Engineer: The target is the FDX-ACB domain of the phenylalanine--tRNA ligase beta subunit from Desulfotalea psychrophila: PVYPAVKRDIALVVPASISAGELLATVRSSRDKLMEYAEIFDVFEGGKIQKGYKSVAVSITYRSQTKTLTEKNVEKSHSKIVSLLTDRFGGSFR

The starting design is a 77-residue minibinder: MDQRELIRAVFDKFPMADVLVPYEDPRTLLIKTDGTLEDMEEFRGIVEGRADQRFAVRLFDLDGNEILRFELEARNR

Predicted starting complex, target first:
Amino acid sequence: PVYPAVKRDIALVVPASISAGELLATVRSSRDKLMEYAEIFDVFEGGKIQKGYKSVAVSITYRSQTKTLTEKNVEKSHSKIVSLLTDRFGGSFR
Amino acid sequence: MDQRELIRAVFDKFPMADVLVPYEDPRTLLIKTDGTLEDMEEFRGIVEGRADQRFAVRLFDLDGNEILRFELEARNR
């Protein structure tokens, strides 16, 4: 049987020197058991973003092969990914 | 293929690339990668003919030199 996926987005404002690909690779390296898929869907600078910085938007899809996920299941996994990104790259959430 | 799918295709081909969509030119993708010209032409082949709207794609090496530039046209033929 296929259980429902849960999607969560992260938008980080990081120094422009940070490679978007390096950020995505870091998300994927977590090897979180619930993370099925992660992708960057937007990277931009200018507008309201401080000079020298850019916004990177990541979408993460969580799914269990054994059960329908609860909010607490997803929060545990997602907070771990968020901490990994802030520990590695700093940044602020948009 | 929309912008989100195009960005996905970039990372599928160039996992460590840096990608930027300029605020004032949101239909342009600036891509910096250590890929070769051959890799960049392969990428063009993968995405050409599949776009839902016009995009400009500009690919650069790690030193910032533009190596390949092309436009994708909307596929409503």

Where do they meet?

Analyst: The binder's first helix lies against target residues E39, I40 and F41 on a strand, and A20, G21 and L24 on a helix. The following binder loop meets target S19, and the binder's first strand runs beside target V43 through E45, near K54. Every structure and binding outcome here is computed, not measured.

Engineer: With the best design so far as the parent each time, how does the binder mutant F11Q/A17S fare?

Analyst: It is predicted to bind far worse. In the parent, helix residue F11 rests against target A20, G21, L24 and I40, while the backbone of loop residue A17 hydrogen-bonds to target S19 and G21. The mutant has no reliable placement. Polar glutamine probably suits that nonpolar patch poorly, though serine may contribute.

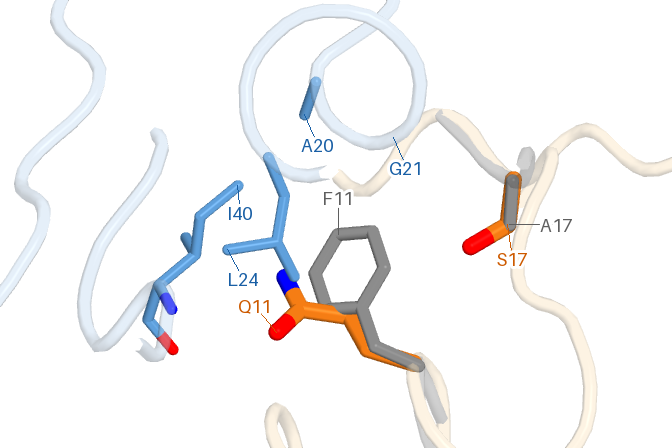
F11Q/A17S is overlaid on the parent's pose, with old side chains gray, new ones orange, and target A20, G21, L24 and I40 blue. The close-ups each come from a single predicted structure, whose polar contacts are dashed; the description keeps to bonds found in a majority of the models.

Engineer: What about V19I, in the first strand?

Analyst: Predicted affinity is higher, and this mutant becomes the parent. Valine only grazes target A20 and V43, whereas isoleucine settles against V43. Its extra carbon plausibly closes a small gap while keeping the branched shape that suits a strand.

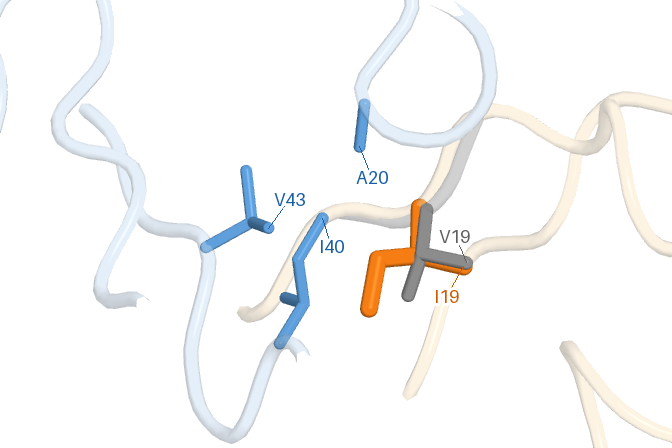
V19I is shown with target A20, I40 and V43.

Engineer: And F11L/I19V?

Analyst: The pair is predicted to impair binding. Leucine keeps target I40 but loses the ring's contacts with A20, G21 and L24, and valine again hardly reaches target V43. Both replacements appear to thin the nonpolar packing.

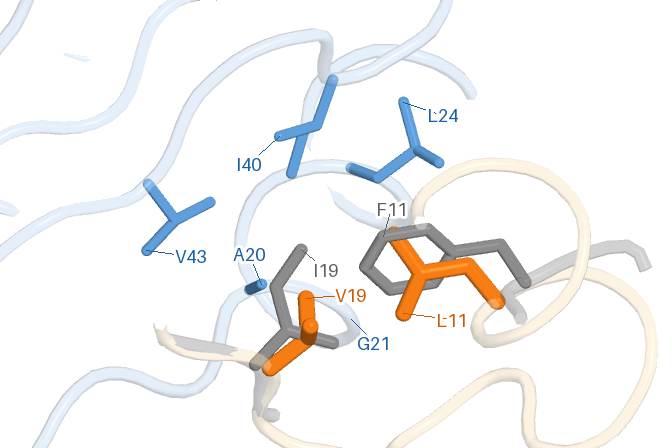
F11L/I19V appears beside target A20, G21, L24, I40 and V43.

Engineer: What does I19W/L20H do?

Analyst: The calculation strongly disfavors it. The parent's I19 touches target V43, and its L20 lies along target V43, F44 and E45. No dependable complex emerges for the mutant. Tryptophan may be too bulky, or histidine too polar, for this closely paired strand.

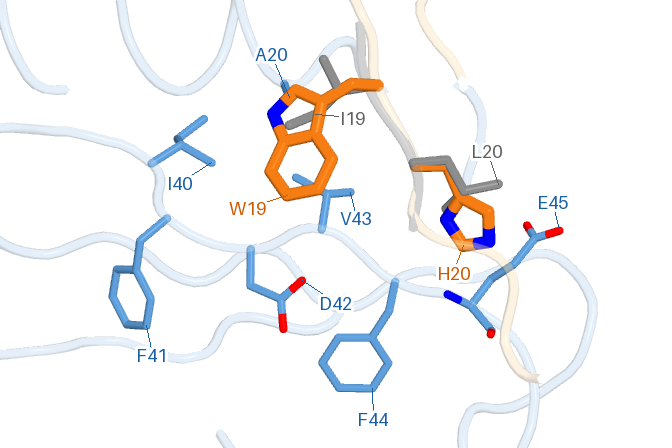
I19W/L20H is laid onto the parent's pose near target A20 and I40 through E45.

Engineer: How about F11W/L20R?

Analyst: Predicted affinity is much lower. The nonpolar contacts of binder F11 and L20 are both at stake, and the mutant's position is uncertain. A larger ring could crowd target G21 and I40, and arginine could be costly to bury beside target V43 and F44.

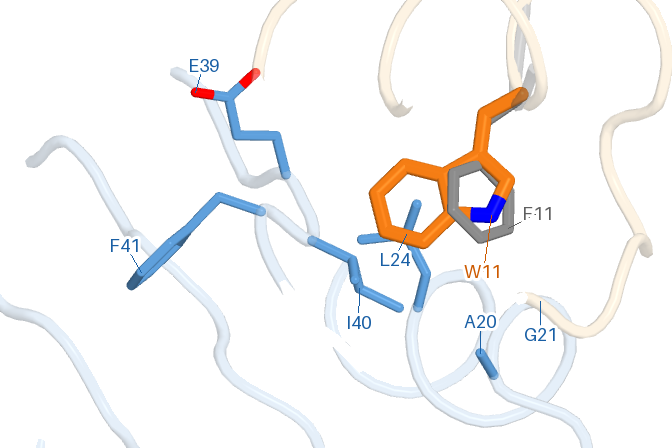
F11W is overlaid on the parent's pose among target A20, G21, L24 and E39 through F41.

Engineer: What happens with R4V/Y23H?

Analyst: It is predicted to bind much worse. Valine in the binder helix still touches target F41 but cannot make arginine's salt bridge to E39. Histidine in the loop retains tyrosine's contacts with target G46 and G47 and adds a backbone hydrogen bond to E45. Binder I19 also loses target V43. The missing charge pair is a plausible cause, but it is not isolated.

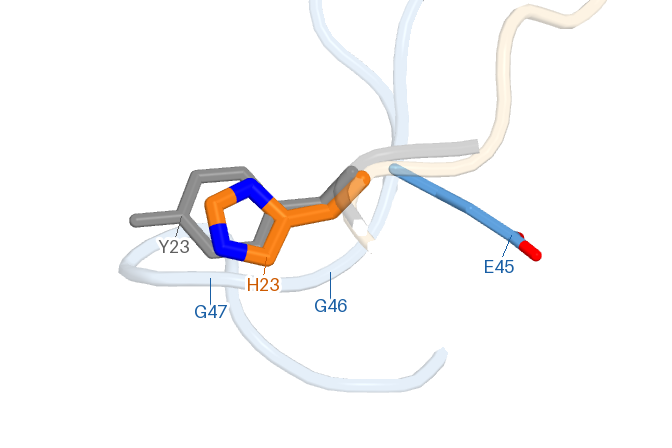
Y23H is shown beside target E45, G46 and G47.

Engineer: And R4L/D18E?

Analyst: This is predicted to impair binding severely. Leucine cannot replace R4's salt bridge to target E39. Binder D18, on the first strand, touches target S19, hydrogen-bonds to the A20 backbone and pairs with K54. Glutamate keeps the charge but may be too long for that arrangement, although there is no trustworthy pose to check.

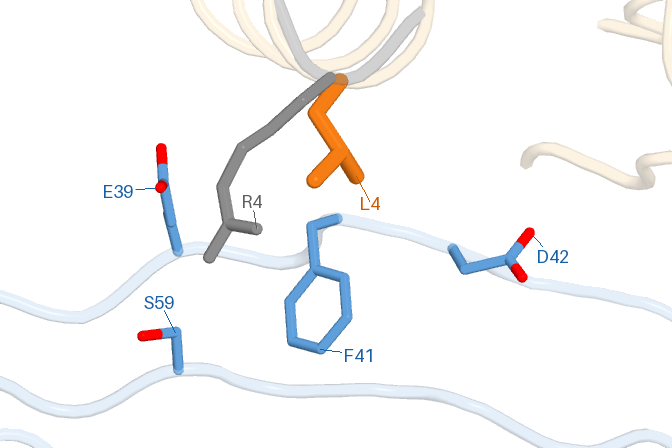
R4L is laid onto the parent's pose near target E39, F41, D42 and S59.

Engineer: How does I7T/L20I compare?

Analyst: Its predicted affinity is far lower. Helix residue I7 covers target I40 and F41, while threonine reaches only I40. Isoleucine at binder position 20 keeps target E45 but trades V43 and F44 for K54. Binder I19 loses target V43 too. Binder V21 gains a backbone hydrogen bond to target E45, apparently too little to offset the lost hydrophobic contact.

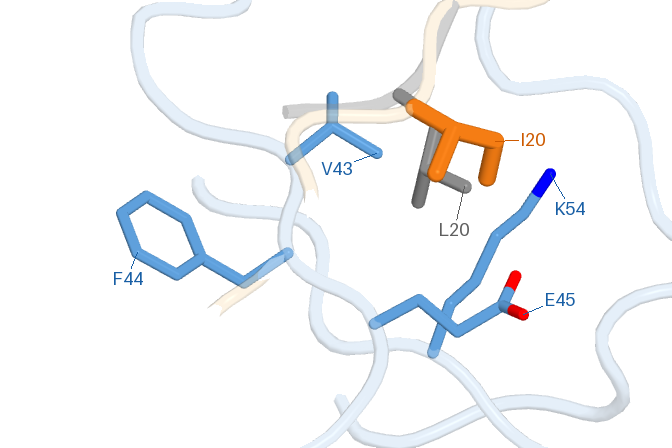
L20I appears with target V43, F44, E45 and K54.

Engineer: What about R8L/Y23F?

Analyst: It is heavily disfavored by the calculation. In the parent, helix residue R8 forms a salt bridge with target E39, and Y23 lies over target G46 and G47. The mutant lacks both the charge and the tyrosine hydroxyl and cannot be placed reliably. Either loss could matter.

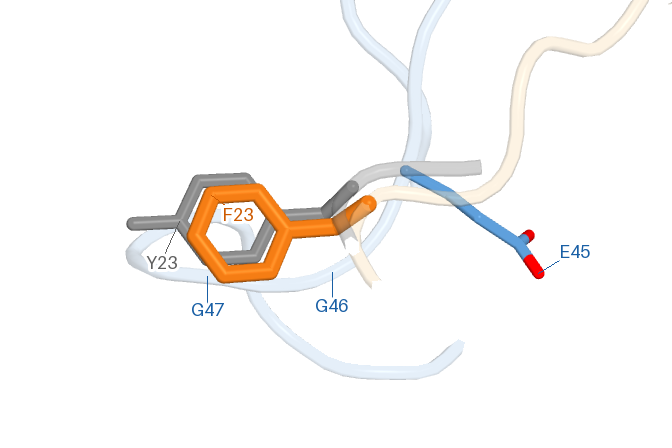
Y23F is shown with target E45, G46 and G47.

Engineer: And F11L alone?

Analyst: Predicted binding is far worse. Leucine again holds only target I40, giving up A20, G21 and L24. Binder R4 gains packing against target E39, while binder I19 loses target V43. This isolates position 11 and suggests that the flat ring spans the patch as leucine cannot. The contacts do not explain why F11L/I19V suffers less.

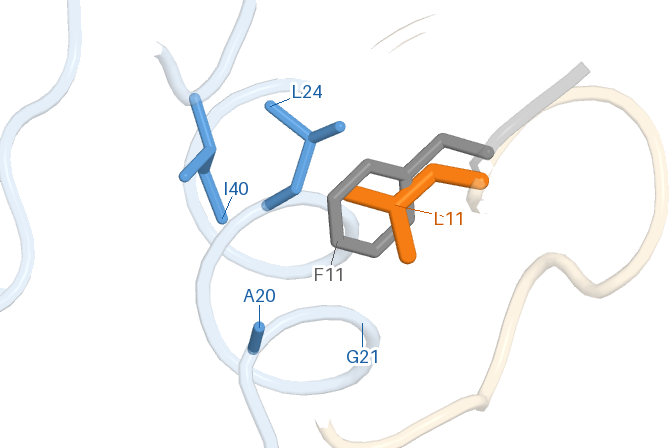
F11L is drawn among target A20, G21, L24 and I40.

Engineer: What does M16R/A17I do in the loop?

Analyst: It is predicted to impair binding greatly. Both parent residues hydrogen-bond through their backbones to target S19, A17 also bonds to target G21, and M16 leans on target G21 and E22. The mutant finds no convincing pose. Branched isoleucine might obstruct the close backbone approach, or arginine might substitute poorly for methionine.

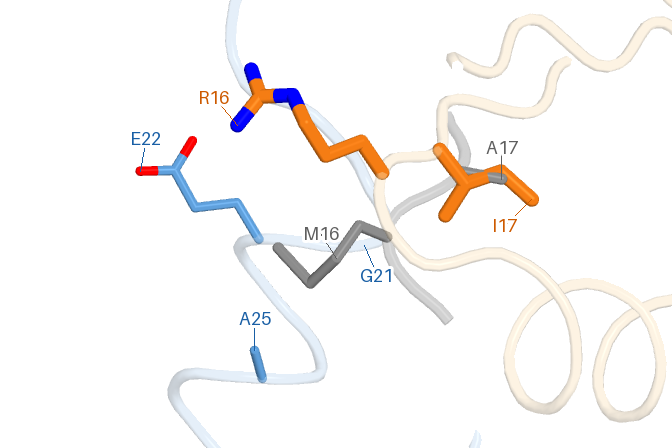
M16R/A17I appears near target G21, E22 and A25.

Engineer: How about R4A/R8L?

Analyst: Predicted affinity is much lower. Both arginines pair with target E39 in the parent, and R4 also touches target F41. Without them the modelled complex is unreliable, consistent with this acidic spot needing a positive partner.

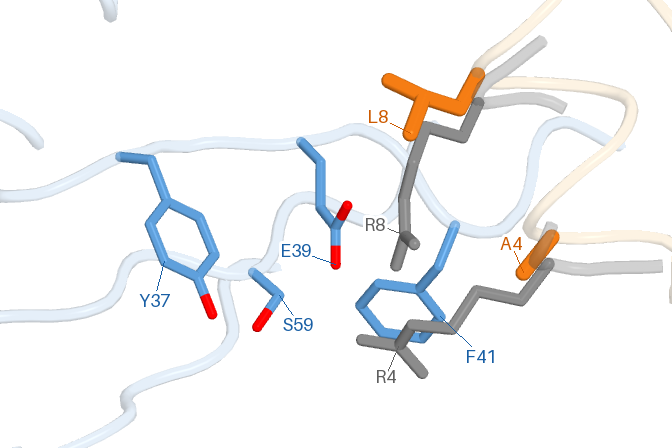
R4A/R8L is shown with target Y37, E39, F41 and S59.

Engineer: And M16A?

Analyst: It is predicted to bind worse. Alanine preserves the backbone hydrogen bond to target S19 but loses contact with G21 and E22. Methionine's length therefore seems useful for covering this end of the target helix.

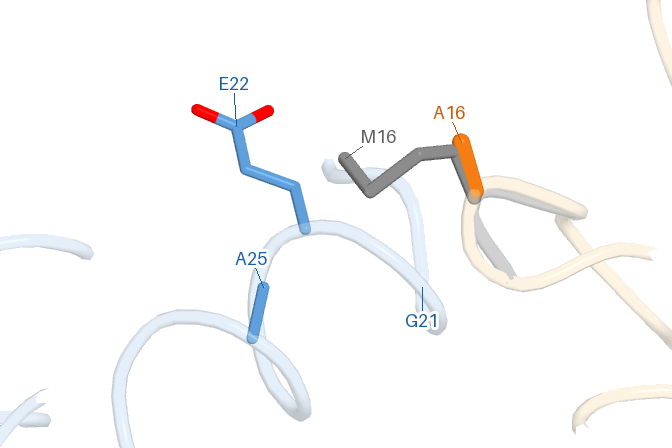
M16A is drawn beside target G21, E22 and A25.

Engineer: What happens with P22K/Q53R?

Analyst: The calculation favors it, and both replacements join the parent. On the binder strand, proline scarcely reaches target E45, whereas lysine lies against it, bringing a complementary charge. Binder V21 gains a backbone hydrogen bond to that glutamate and binder L20 gains target K54, though binder I19 loses target V43. Loop position 53 has no persistent target contact either way. Lysine is the likelier contributor, but this pair cannot establish that.

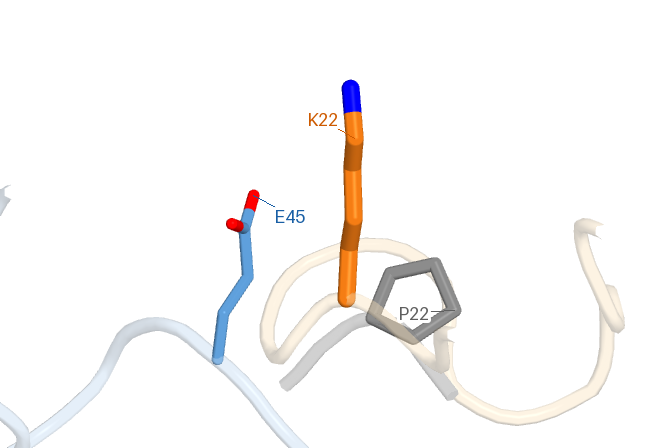
P22K is shown with target E45.

Engineer: And D18I/Y23L?

Analyst: That mutant is predicted to bind far worse. Isoleucine cannot reproduce D18's hydrogen bond to target A20 or its salt bridge to K54. Leucine replaces a tyrosine that covers target G46 and G47 and shares a backbone hydrogen bond with E45. With no credible pose, their effects remain unresolved.

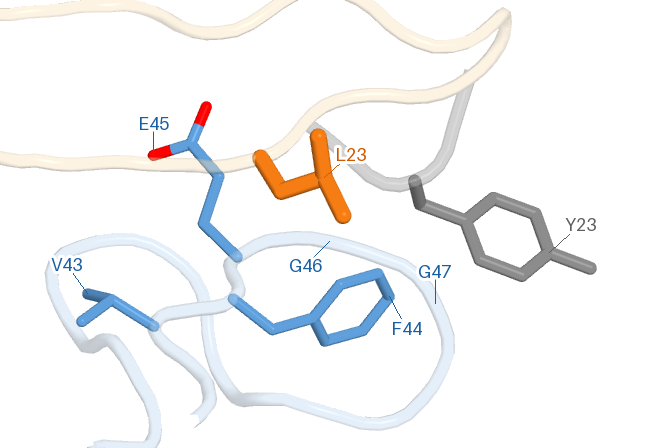
Y23L is overlaid on the parent's pose beside target V43 through G47.

Engineer: How does D2N/D25E fare?

Analyst: It is predicted to improve binding greatly and becomes the parent. Neither loop position contacts the target steadily, before or after. Elsewhere, binder Q3 gains hydrogen bonds to target D42 and the F41 backbone, and binder R4 gains packing against target E39. Binder L20 loses target K54, while target E45 loses its backbone bond to binder V21 and its packing with binder K22. The effect seems indirect, perhaps a reseating of the helix, and neither replacement can be credited alone.

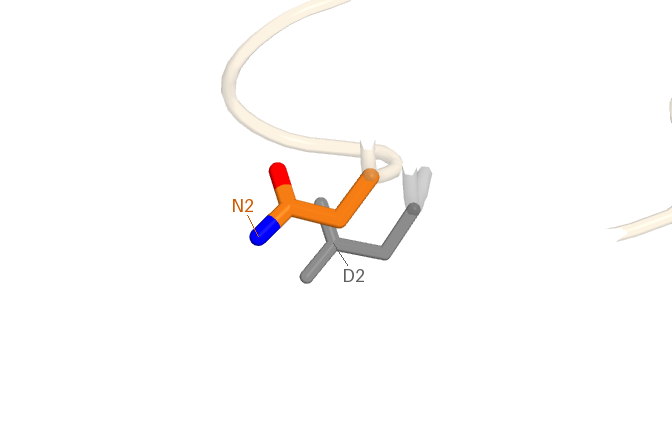
D2N is shown with no target residue near enough to draw.

Engineer: What about I19V/R53Q?

Analyst: Predicted affinity is essentially unchanged, so the parent stays. Its I19 once more touches target V43, which valine only brushes, and position 53 still makes no lasting contact. Isoleucine's earlier advantage may depend on the surrounding sequence, unless the two reversions offset each other.

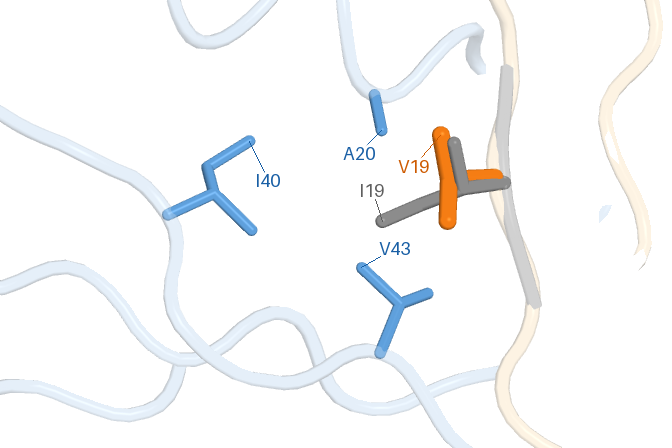
I19V appears with target A20, I40 and V43.

Engineer: And D18A/I19Q?

Analyst: The calculation strongly disfavors it. Alanine removes the carboxylate that links target A20 and K54, and glutamine puts a polar group where isoleucine meets target V43. Either could explain why the mutant has no well-defined placement.

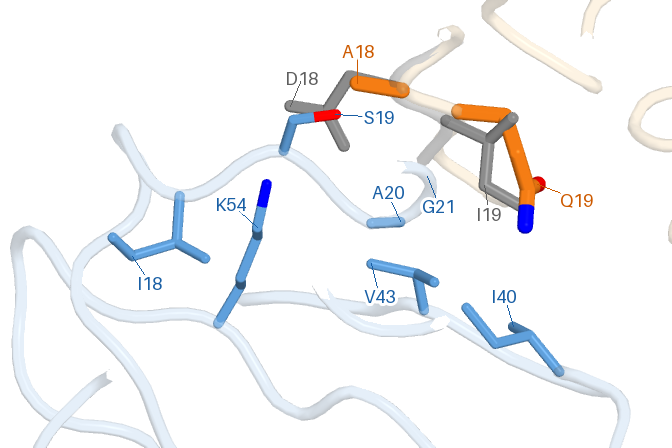
D18A/I19Q is laid onto the parent's pose near target S19, A20, I40, V43 and K54.

Engineer: What does D18F/I19A do?

Analyst: It is predicted to bind much worse. Phenylalanine offers bulk in place of aspartate's polar bonds to target A20 and K54, and alanine is probably too short to reach target V43. The pose is too uncertain to show any new contacts.

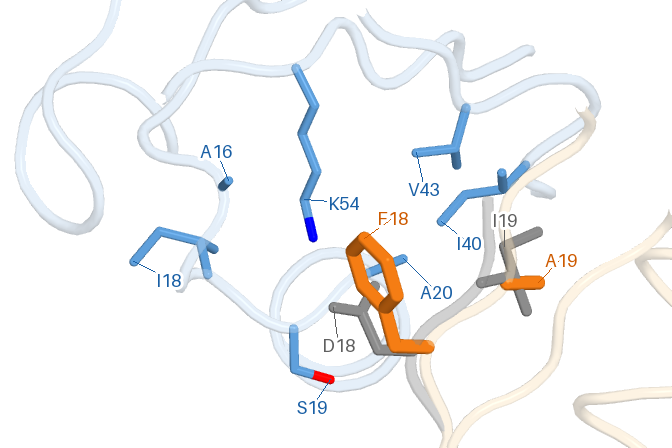
D18F/I19A is overlaid on the parent's pose near target A16, S19, A20, V43 and K54.

Engineer: Which design comes out best overall?

Analyst: The one carrying D2N/V19I/P22K/D25E/Q53R: MNQRELIRAVFDKFPMADILVKYEEPRTLLIKTDGTLEDMEEFRGIVEGRADRRFAVRLFDLDGNEILRFELEARNR

It is predicted to bind far better than the starting design, with a confidently modelled interface. In that complex, binder K22 forms a salt bridge with target E45, and binder Y23 rests against target D42 and hydrogen-bonds to it.

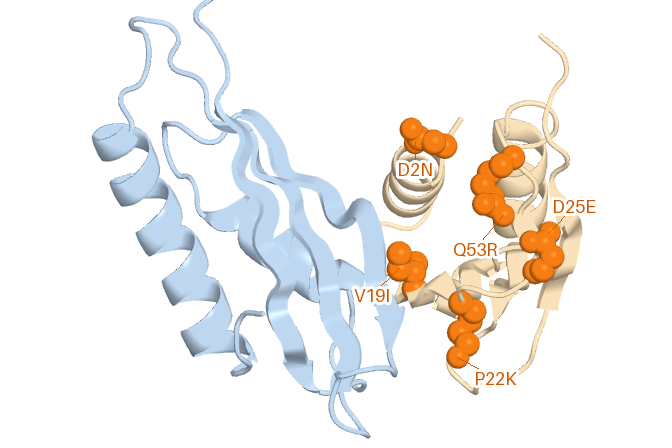
The whole final complex shows the target in pale blue, the binder in pale orange, and side chains that differ from the start as orange spheres.

Engineer: So what does this target want from a binder?

Analyst: The predictions favor a nonpolar center with closely fitted side chains. The clearest evidence is for binder F11, spanning target A20, G21, L24 and I40, and binder M16, covering target G21 and E22. Paired replacements also support keeping binder I7 against target I40 and F41, and binder L20 along target V43 through E45. Position 19 suits isoleucine, or valine in some backgrounds.

Around that center, they favor binder arginines 4 and 8 facing target E39, aspartate 18 linking target A20 and K54, and lysine 22 beside target E45. Backbone hydrogen bonds from binder A17 and V21 help seat the loop and strand, while binder Q3 and Y23 engage target D42. Binder N2 and E25 are favored together despite making no steady contact.

The predictions argue against shrinking binder F11 or M16. With less certainty about individual replacements, they also disfavor removing those arginines, replacing D18 or Y23, enlarging A17, and putting polar or oversized groups into the nonpolar center.